# Mutations in an antibody Fv directed at a ribonuclease P protein

Target, the ribonuclease P protein component of an Acidobacteriota bacterium: MDDERRFRGQERLHKRRQYLDVYGRGRKIHCRHFVVYVLENGLDHHRLGITVSRKVGKAVVRNKVKRRLREVFRASKPNWNVHFDIVLNVKRSAAEAVFQSLWTDFREALRRLEEEGHAGSCGSGPAATV

Starting antibody Fv: VH: EVQLVQSGAEVKKPGSSVKVSCKASGGTFDNVAINWVRQAPGQGLEWMGGIWPDVDLTNYAQKFQGRVTITADESTSTAYMELSSLRSEDTAVYFCARDDDTYWKAFAIWGQGTMVTVSS VL: QSVLTQPPSASGTPGLRVTISCSGSSSNIGRNNVNWYQHLPGTAPKLLIHSNNNRPSGVPDRFSGSKSGTSASLAISGLQSEDEADYYCAAYDNSGAENVFGGGTKLTVL

Numbering is sequential along each chain. Antibody residues are labelled heavy or light, and unlabelled residues belong to the target.

The site is rich in basic residues. It includes a helix from Arg16 to Arg25 that exposes Leu20 and Tyr23, a strand bearing Arg27, Lys28 and His30, and a neighbouring patch with Val35, Thr51, Lys55 and Asn89. Initially, CDR-H2 and CDR-L3 lie along the helix, while CDR-H1 and CDR-H3 meet the strand.

All structures and outcomes here are computed predictions, not measurements. Each candidate is compared with the parent sequence, meaning the best design up to that point.

## 1. Heavy N31Y + heavy Y103G

N31Y + Y103G, compared with the parent sequence, produces tighter predicted binding. In CDR-H1, heavy Tyr31 keeps the asparagine's contact with Val35 and backbone hydrogen bond to Lys28, and extends to His30, Asn89 and Lys91. In CDR-H3, glycine replaces a ring with no stable target contact. Heavy Asp99 gains a salt bridge to Lys28 and the heavy Thr102 backbone bonds to Arg27, although heavy Asp101 loses contacts. Broader packing and a freer loop may both contribute. Both mutations are carried forward.

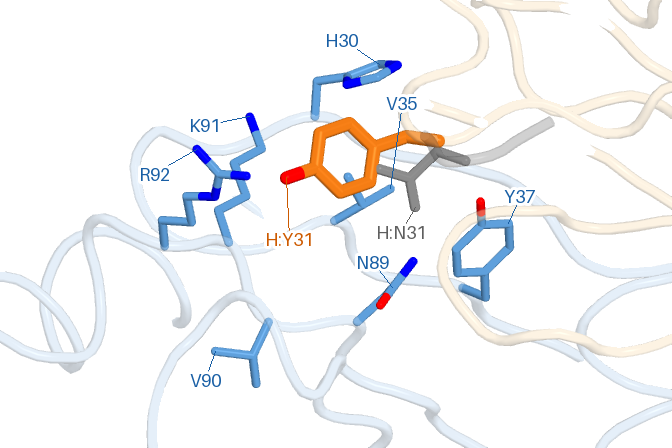
Heavy N31Y near His30, Val35, Asn89 and Lys91, with the old side chain gray, the new one orange and target residues blue. Here and below, any dashes link polar atoms that lie close in one sampled model; a bond that most other predictions lack is treated as absent in the text.

## 2. Heavy W104Y + light N94W

The binder with W104Y + N94W should bind less avidly than the parent sequence. Heavy Trp104 rests against Arg27, a favourable pairing of aromatic ring and cation, whereas tyrosine only grazes Ser124 and Pro126. The heavy Thr102 bond to Arg27 also disappears. Light Trp94 adds a hydrogen bond to Asp21, which apparently does not compensate.

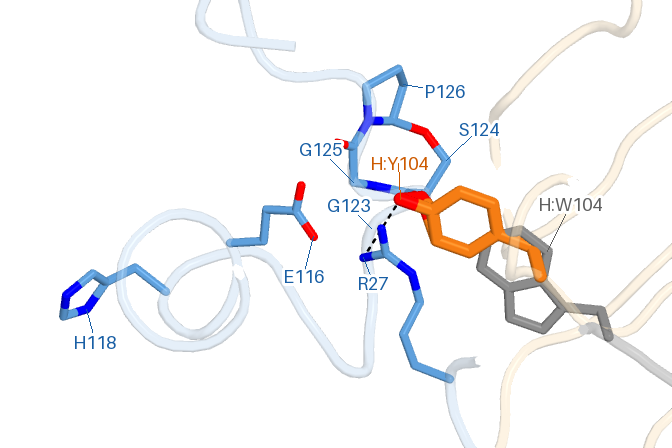
Heavy W104Y with Arg27, Ser124 and Pro126.

## 3. Heavy Y31S + heavy W104Y

In the Y31S + W104Y variant, the predicted hold on the target is weaker. Heavy Ser31 preserves the backbone bonds and hydrogen-bonds to Asn89, but cannot cover His30, Val35 and Lys91 as the ring does. Heavy Tyr104 again leaves Arg27, so either loss could be responsible.

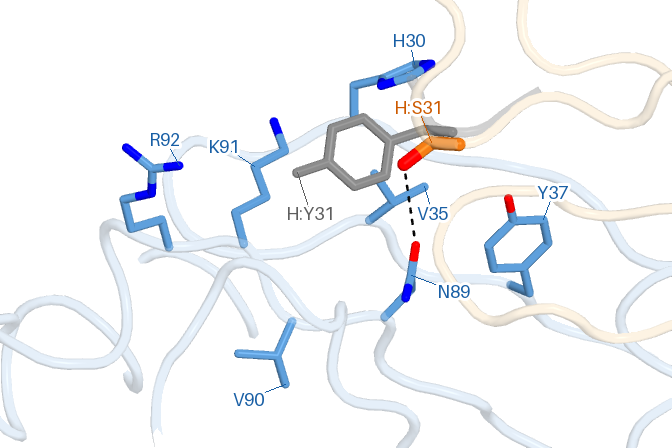
Heavy Y31S beside His30, Val35, Asn89 and Lys91.

## 4. Heavy K105N + heavy F107L

Relative to the parent sequence, K105N + F107L gives tighter modelled binding. Heavy Lys105 bonds to the Tyr23 backbone and lies along Gly24 and Arg25, while the shorter asparagine bonds to the Gly24 backbone. Removing a positive charge beside Arg25 plausibly helps. Heavy residue 107 has no stable target contact in either form, so any effect is probably indirect. This candidate becomes the parent sequence.

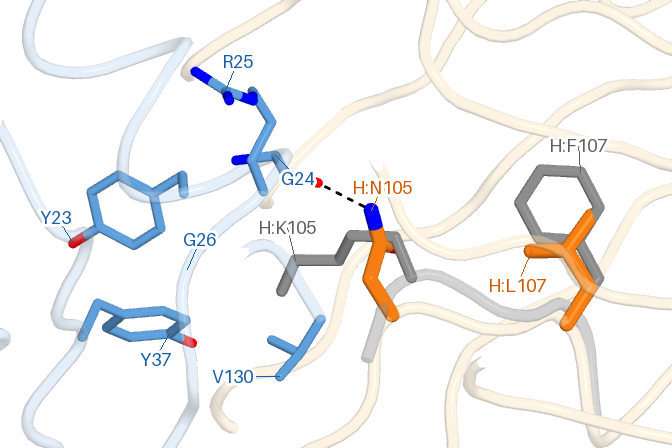
Heavy K105N + heavy F107L with Tyr23, Gly24 and Arg25.

## 5. Heavy L57W + heavy N59F

The L57W + N59F binder is expected to bind far less avidly. In the parent sequence, these CDR-H2 positions sit on the helix, heavy Leu57 against Arg16, Leu20 and Tyr23, and heavy Asn59 against Leu20. The candidate cannot be placed reliably on the target. Two large rings may overcrowd this closely fitted surface.

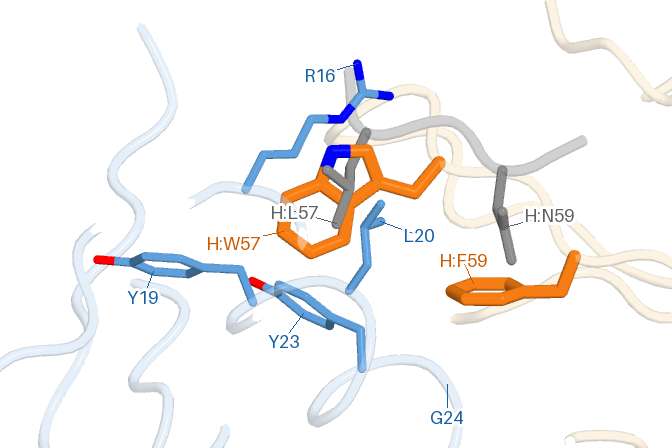
Heavy L57W + heavy N59F beside Arg16, Leu20 and Tyr23.

## 6. Heavy N59Y + heavy D101Q

With N59Y + D101Q, the computed hold is weaker. Heavy Tyr59 meets Leu20 just as asparagine does, gaining no new partner. Heavy Asp101 lies against His30, but glutamine only brushes His30 and Lys28. Losing that contact and a negative charge near the basic strand may explain the decline.

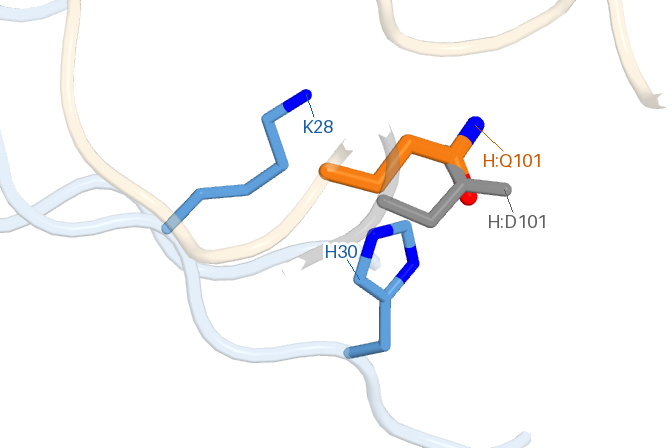
Heavy D101Q near Lys28 and His30.

## 7. Heavy W52S + light N32I

W52S + N32I produces much looser predicted binding. Heavy Trp52 covers Tyr23 and Gly24, where the absence of a glycine side chain lets a flat ring approach the helix. Serine makes no lasting contact. In CDR-L1, light Ile32 touches Arg25 but cannot supply the asparagine's hydrogen bond. The antibody shifts on the target, consistent with the loss of an anchor.

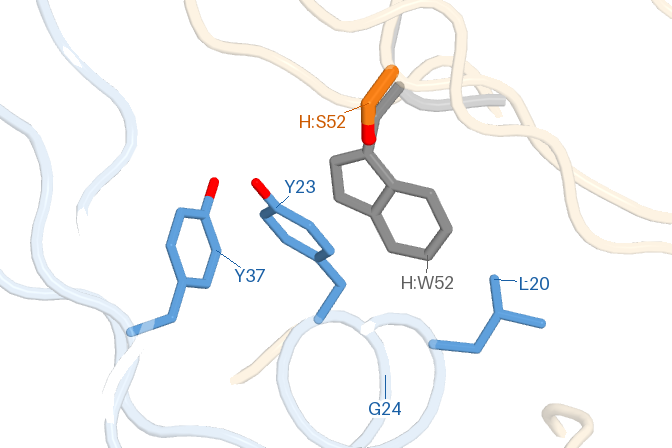
Heavy W52S beside Tyr23 and Gly24.

## 8. Heavy D54R + light R31K

The binder with D54R + R31K should bind far less avidly than the parent sequence. Heavy Asp54 hydrogen-bonds to Asn89, whereas arginine turns to Ser53 and brings positive charge near Lys55. Light residue 31 loses only a marginal contact with Arg25, making the charge reversal the likelier cause.

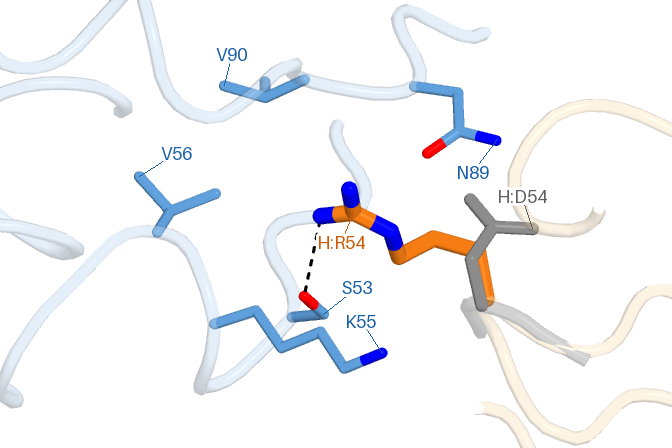
Heavy D54R with Ser53, Lys55 and Asn89.

## 9. Heavy V55I + heavy D99N

In the V55I + D99N variant, the modelled hold is much weaker. Heavy Ile55 sits more fully against Tyr23 and Thr51 than valine does. However, neutral heavy Asn99 cannot form the aspartate's salt bridge to Lys28, and that loss probably dominates.

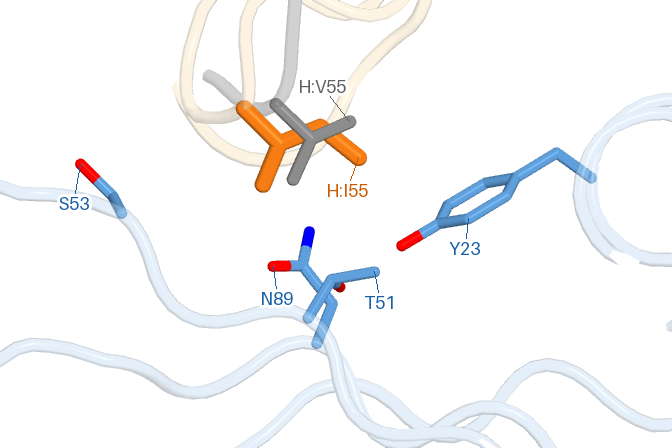
Heavy V55I next to Tyr23 and Thr51.

## 10. Heavy D30E + heavy D99K

Compared with the parent sequence, D30E + D99K gives much looser predicted binding. Heavy Glu30 preserves the salt bridge to Lys55. Heavy Lys99 bonds to the backbone of Tyr23 and Gly24, but replaces the acidic partner of Lys28 with a like charge, and heavy Asp101 loses its contact with His30. The bridge to Lys28 again appears important.

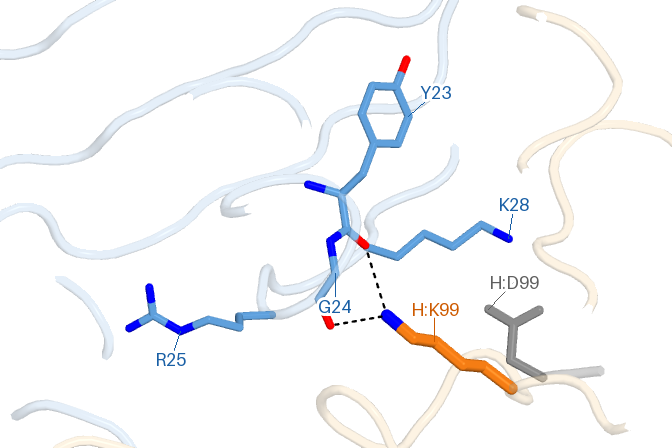
Heavy D99K with Tyr23, Gly24 and Lys28.

## 11. Heavy L57N + light N32D

The L57N + N32D binder is predicted to bind far less avidly. Polar heavy Asn57 leaves Leu20 and only skims Arg16 and Tyr23. Light Asp32 turns a hydrogen bond with Arg25 into a salt bridge, but this seems insufficient to offset the lost hydrophobic packing.

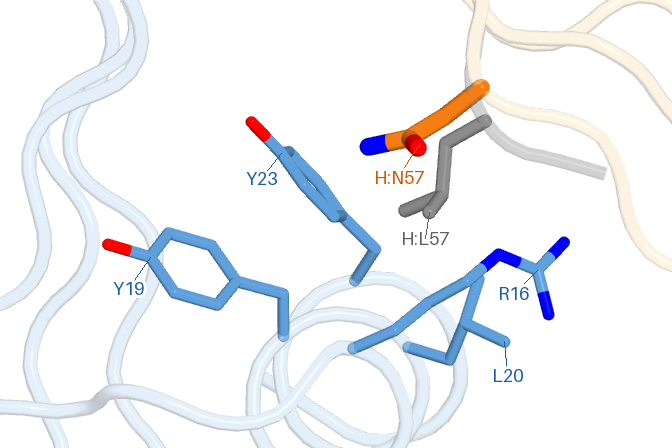
Heavy L57N beside Arg16, Leu20 and Tyr23.

## 12. Heavy D54Y + heavy D99N

With D54Y + D99N, the expected hold is much weaker. The mutations remove the aspartates that engage Asn89 and Lys28, and no dependable binding arrangement emerges. Lost negative charge and the bulk of tyrosine could both contribute.

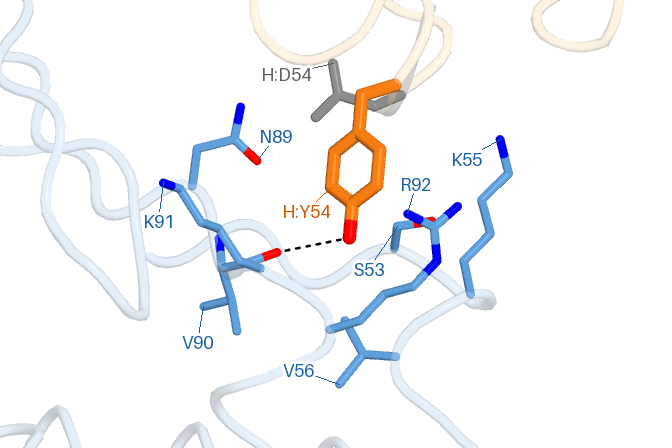
Heavy D54Y near Ser53, Lys55 and Asn89.

## 13. Heavy D100W + light D93G

D100W + D93G produces tighter computed binding than the parent sequence. Neither aspartate has a firm target contact. Heavy Trp100 bonds to Lys28 through its backbone, and light Gly93 just reaches Arg25. Nearby, heavy Thr102 bonds to the Lys28 backbone, light Asn94 bonds to Arg25, and light Tyr92 gains Gly24 while losing its bond to Asp21. Heavy Asp101 no longer packs against His30. The benefit may come from reshaping CDR-H3 and CDR-L3 rather than from new side-chain packing. Both mutations are retained.

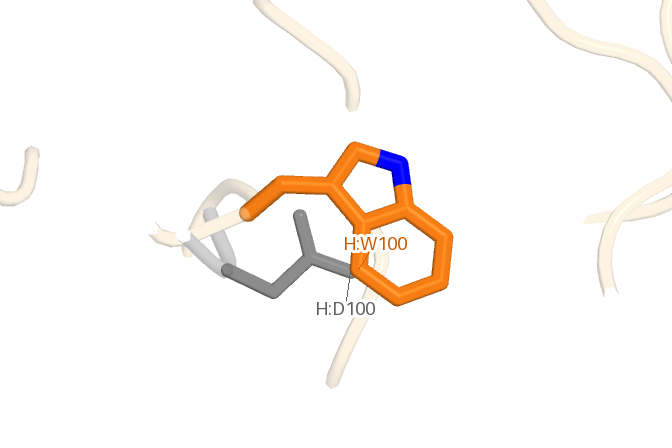
Heavy D100W, with no target residue near enough to be drawn.

## 14. Heavy D30N + heavy N105R

The binder with D30N + N105R should bind less avidly. Heavy Asn30 gives up the salt bridge to Lys55. Heavy Arg105 bonds to the Tyr23 backbone instead of Gly24 and restores positive charge beside Arg25. Despite new backbone bonds elsewhere, light Asn94 releases Arg25 and heavy Trp104 leaves Gly26. Both charge changes plausibly suit this basic surface poorly.

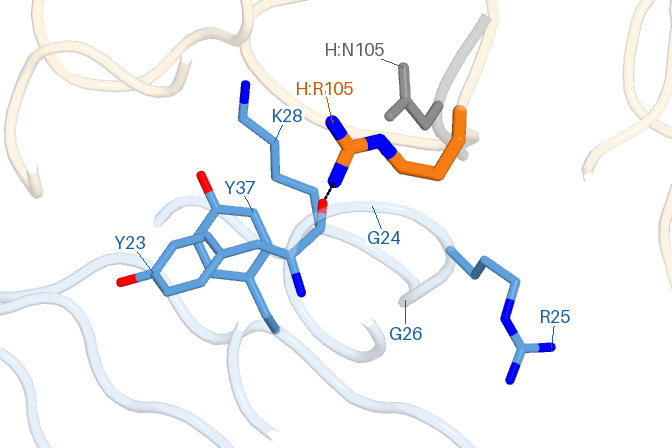
Heavy N105R alongside Tyr23, Gly24, Arg25 and Gly26.

## 15. Heavy W104E + light Y92H

In the W104E + Y92H variant, the predicted hold is essentially unchanged. Heavy Glu104 exchanges packing against Gly26 and Arg27 for a salt bridge to Arg27. Light His92 stays against Arg25 and bonds to the Gly24 backbone. This suggests that either tryptophan or an acid can serve Arg27, although the two mutations might offset each other. The parent sequence is kept.

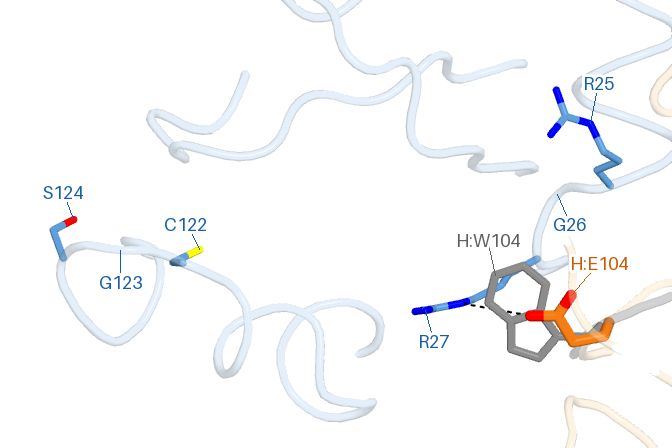
Heavy W104E with Gly26 and Arg27.

## 16. Heavy V55I + heavy D101E

Compared with the parent sequence, V55I + D101E gives roughly equivalent predicted binding. Heavy Ile55 contacts Tyr23 and Thr51 as valine does, and heavy Glu101 keeps both the charge and the backbone bond to His30. Tolerance of isoleucine here points to D99N as the main liability in candidate 9. Neither mutation is adopted.

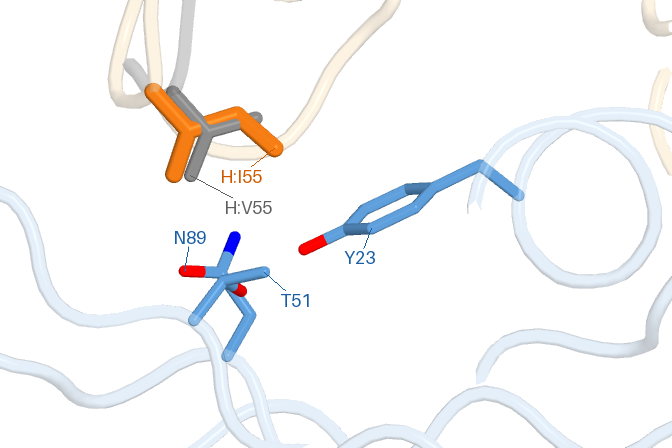
Heavy V55I with Tyr23, Thr51 and Asn89.

## 17. Heavy L57S + light N94S

The L57S + N94S binder is expected to bind far less avidly. The mutations remove the leucine that fits among Arg16, Leu20 and Tyr23 and the asparagine that bonds to Arg25. No reliable complex is obtained, so the contacts cannot apportion the effect, but the result agrees with the other replacements of heavy Leu57.

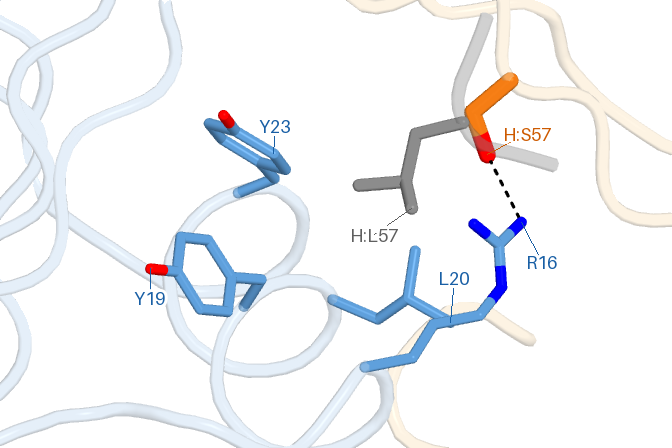
Heavy L57S near Arg16, Leu20 and Tyr23.

## Final design and interface preferences

Candidate 13 is the best overall, with a confidently modelled interface and much stronger predicted binding than the starting Fv. It carries heavy N31Y + D100W + Y103G + K105N + F107L and light D93G.

Final sequence: VH: EVQLVQSGAEVKKPGSSVKVSCKASGGTFDYVAINWVRQAPGQGLEWMGGIWPDVDLTNYAQKFQGRVTITADESTSTAYMELSSLRSEDTAVYFCARDWDTGWNALAIWGQGTMVTVSS VL: QSVLTQPPSASGTPGLRVTISCSGSSSNIGRNNVNWYQHLPGTAPKLLIHSNNNRPSGVPDRFSGSKSGTSASLAISGLQSEDEADYYCAAYGNSGAENVFGGGTKLTVL

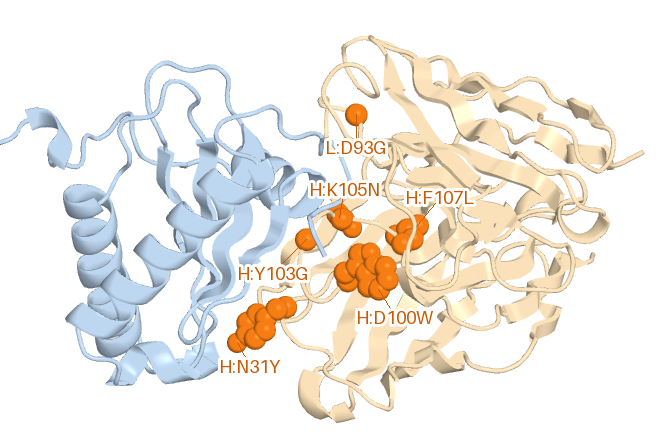
The final complex, with the target pale blue, the binder pale orange and side chains that differ from the start as orange spheres.

Because mutations are tested in pairs, preferences at single positions remain inferences. On the helix, the predictions favour a large aromatic at heavy 52, valine or isoleucine at heavy 55, and leucine at heavy 57. Tyrosine at heavy 31 covers the patch around His30 and Val35.

The favoured acids have specific partners: heavy Asp99 with Lys28, heavy Asp54 with Asn89, and heavy Asp30 and framework heavy Glu74 with Lys55. Acids lacking firm contacts, at heavy 100 and light 93, appear dispensable. CDR-H3 follows the Lys28 strand through backbone hydrogen bonds, with an acid preferred at heavy 101, glycine at heavy 103, tryptophan or glutamate at heavy 104, and neutral asparagine at heavy 105. Light Asn32, Tyr92 and Asn94 surround Arg25.

The predictions disfavour positive charge at heavy 54, 99 or 105, loss of the paired acids, small polar residues at heavy 52 or 57, bulky rings at heavy 57 and 59 together, and tyrosine at heavy 104.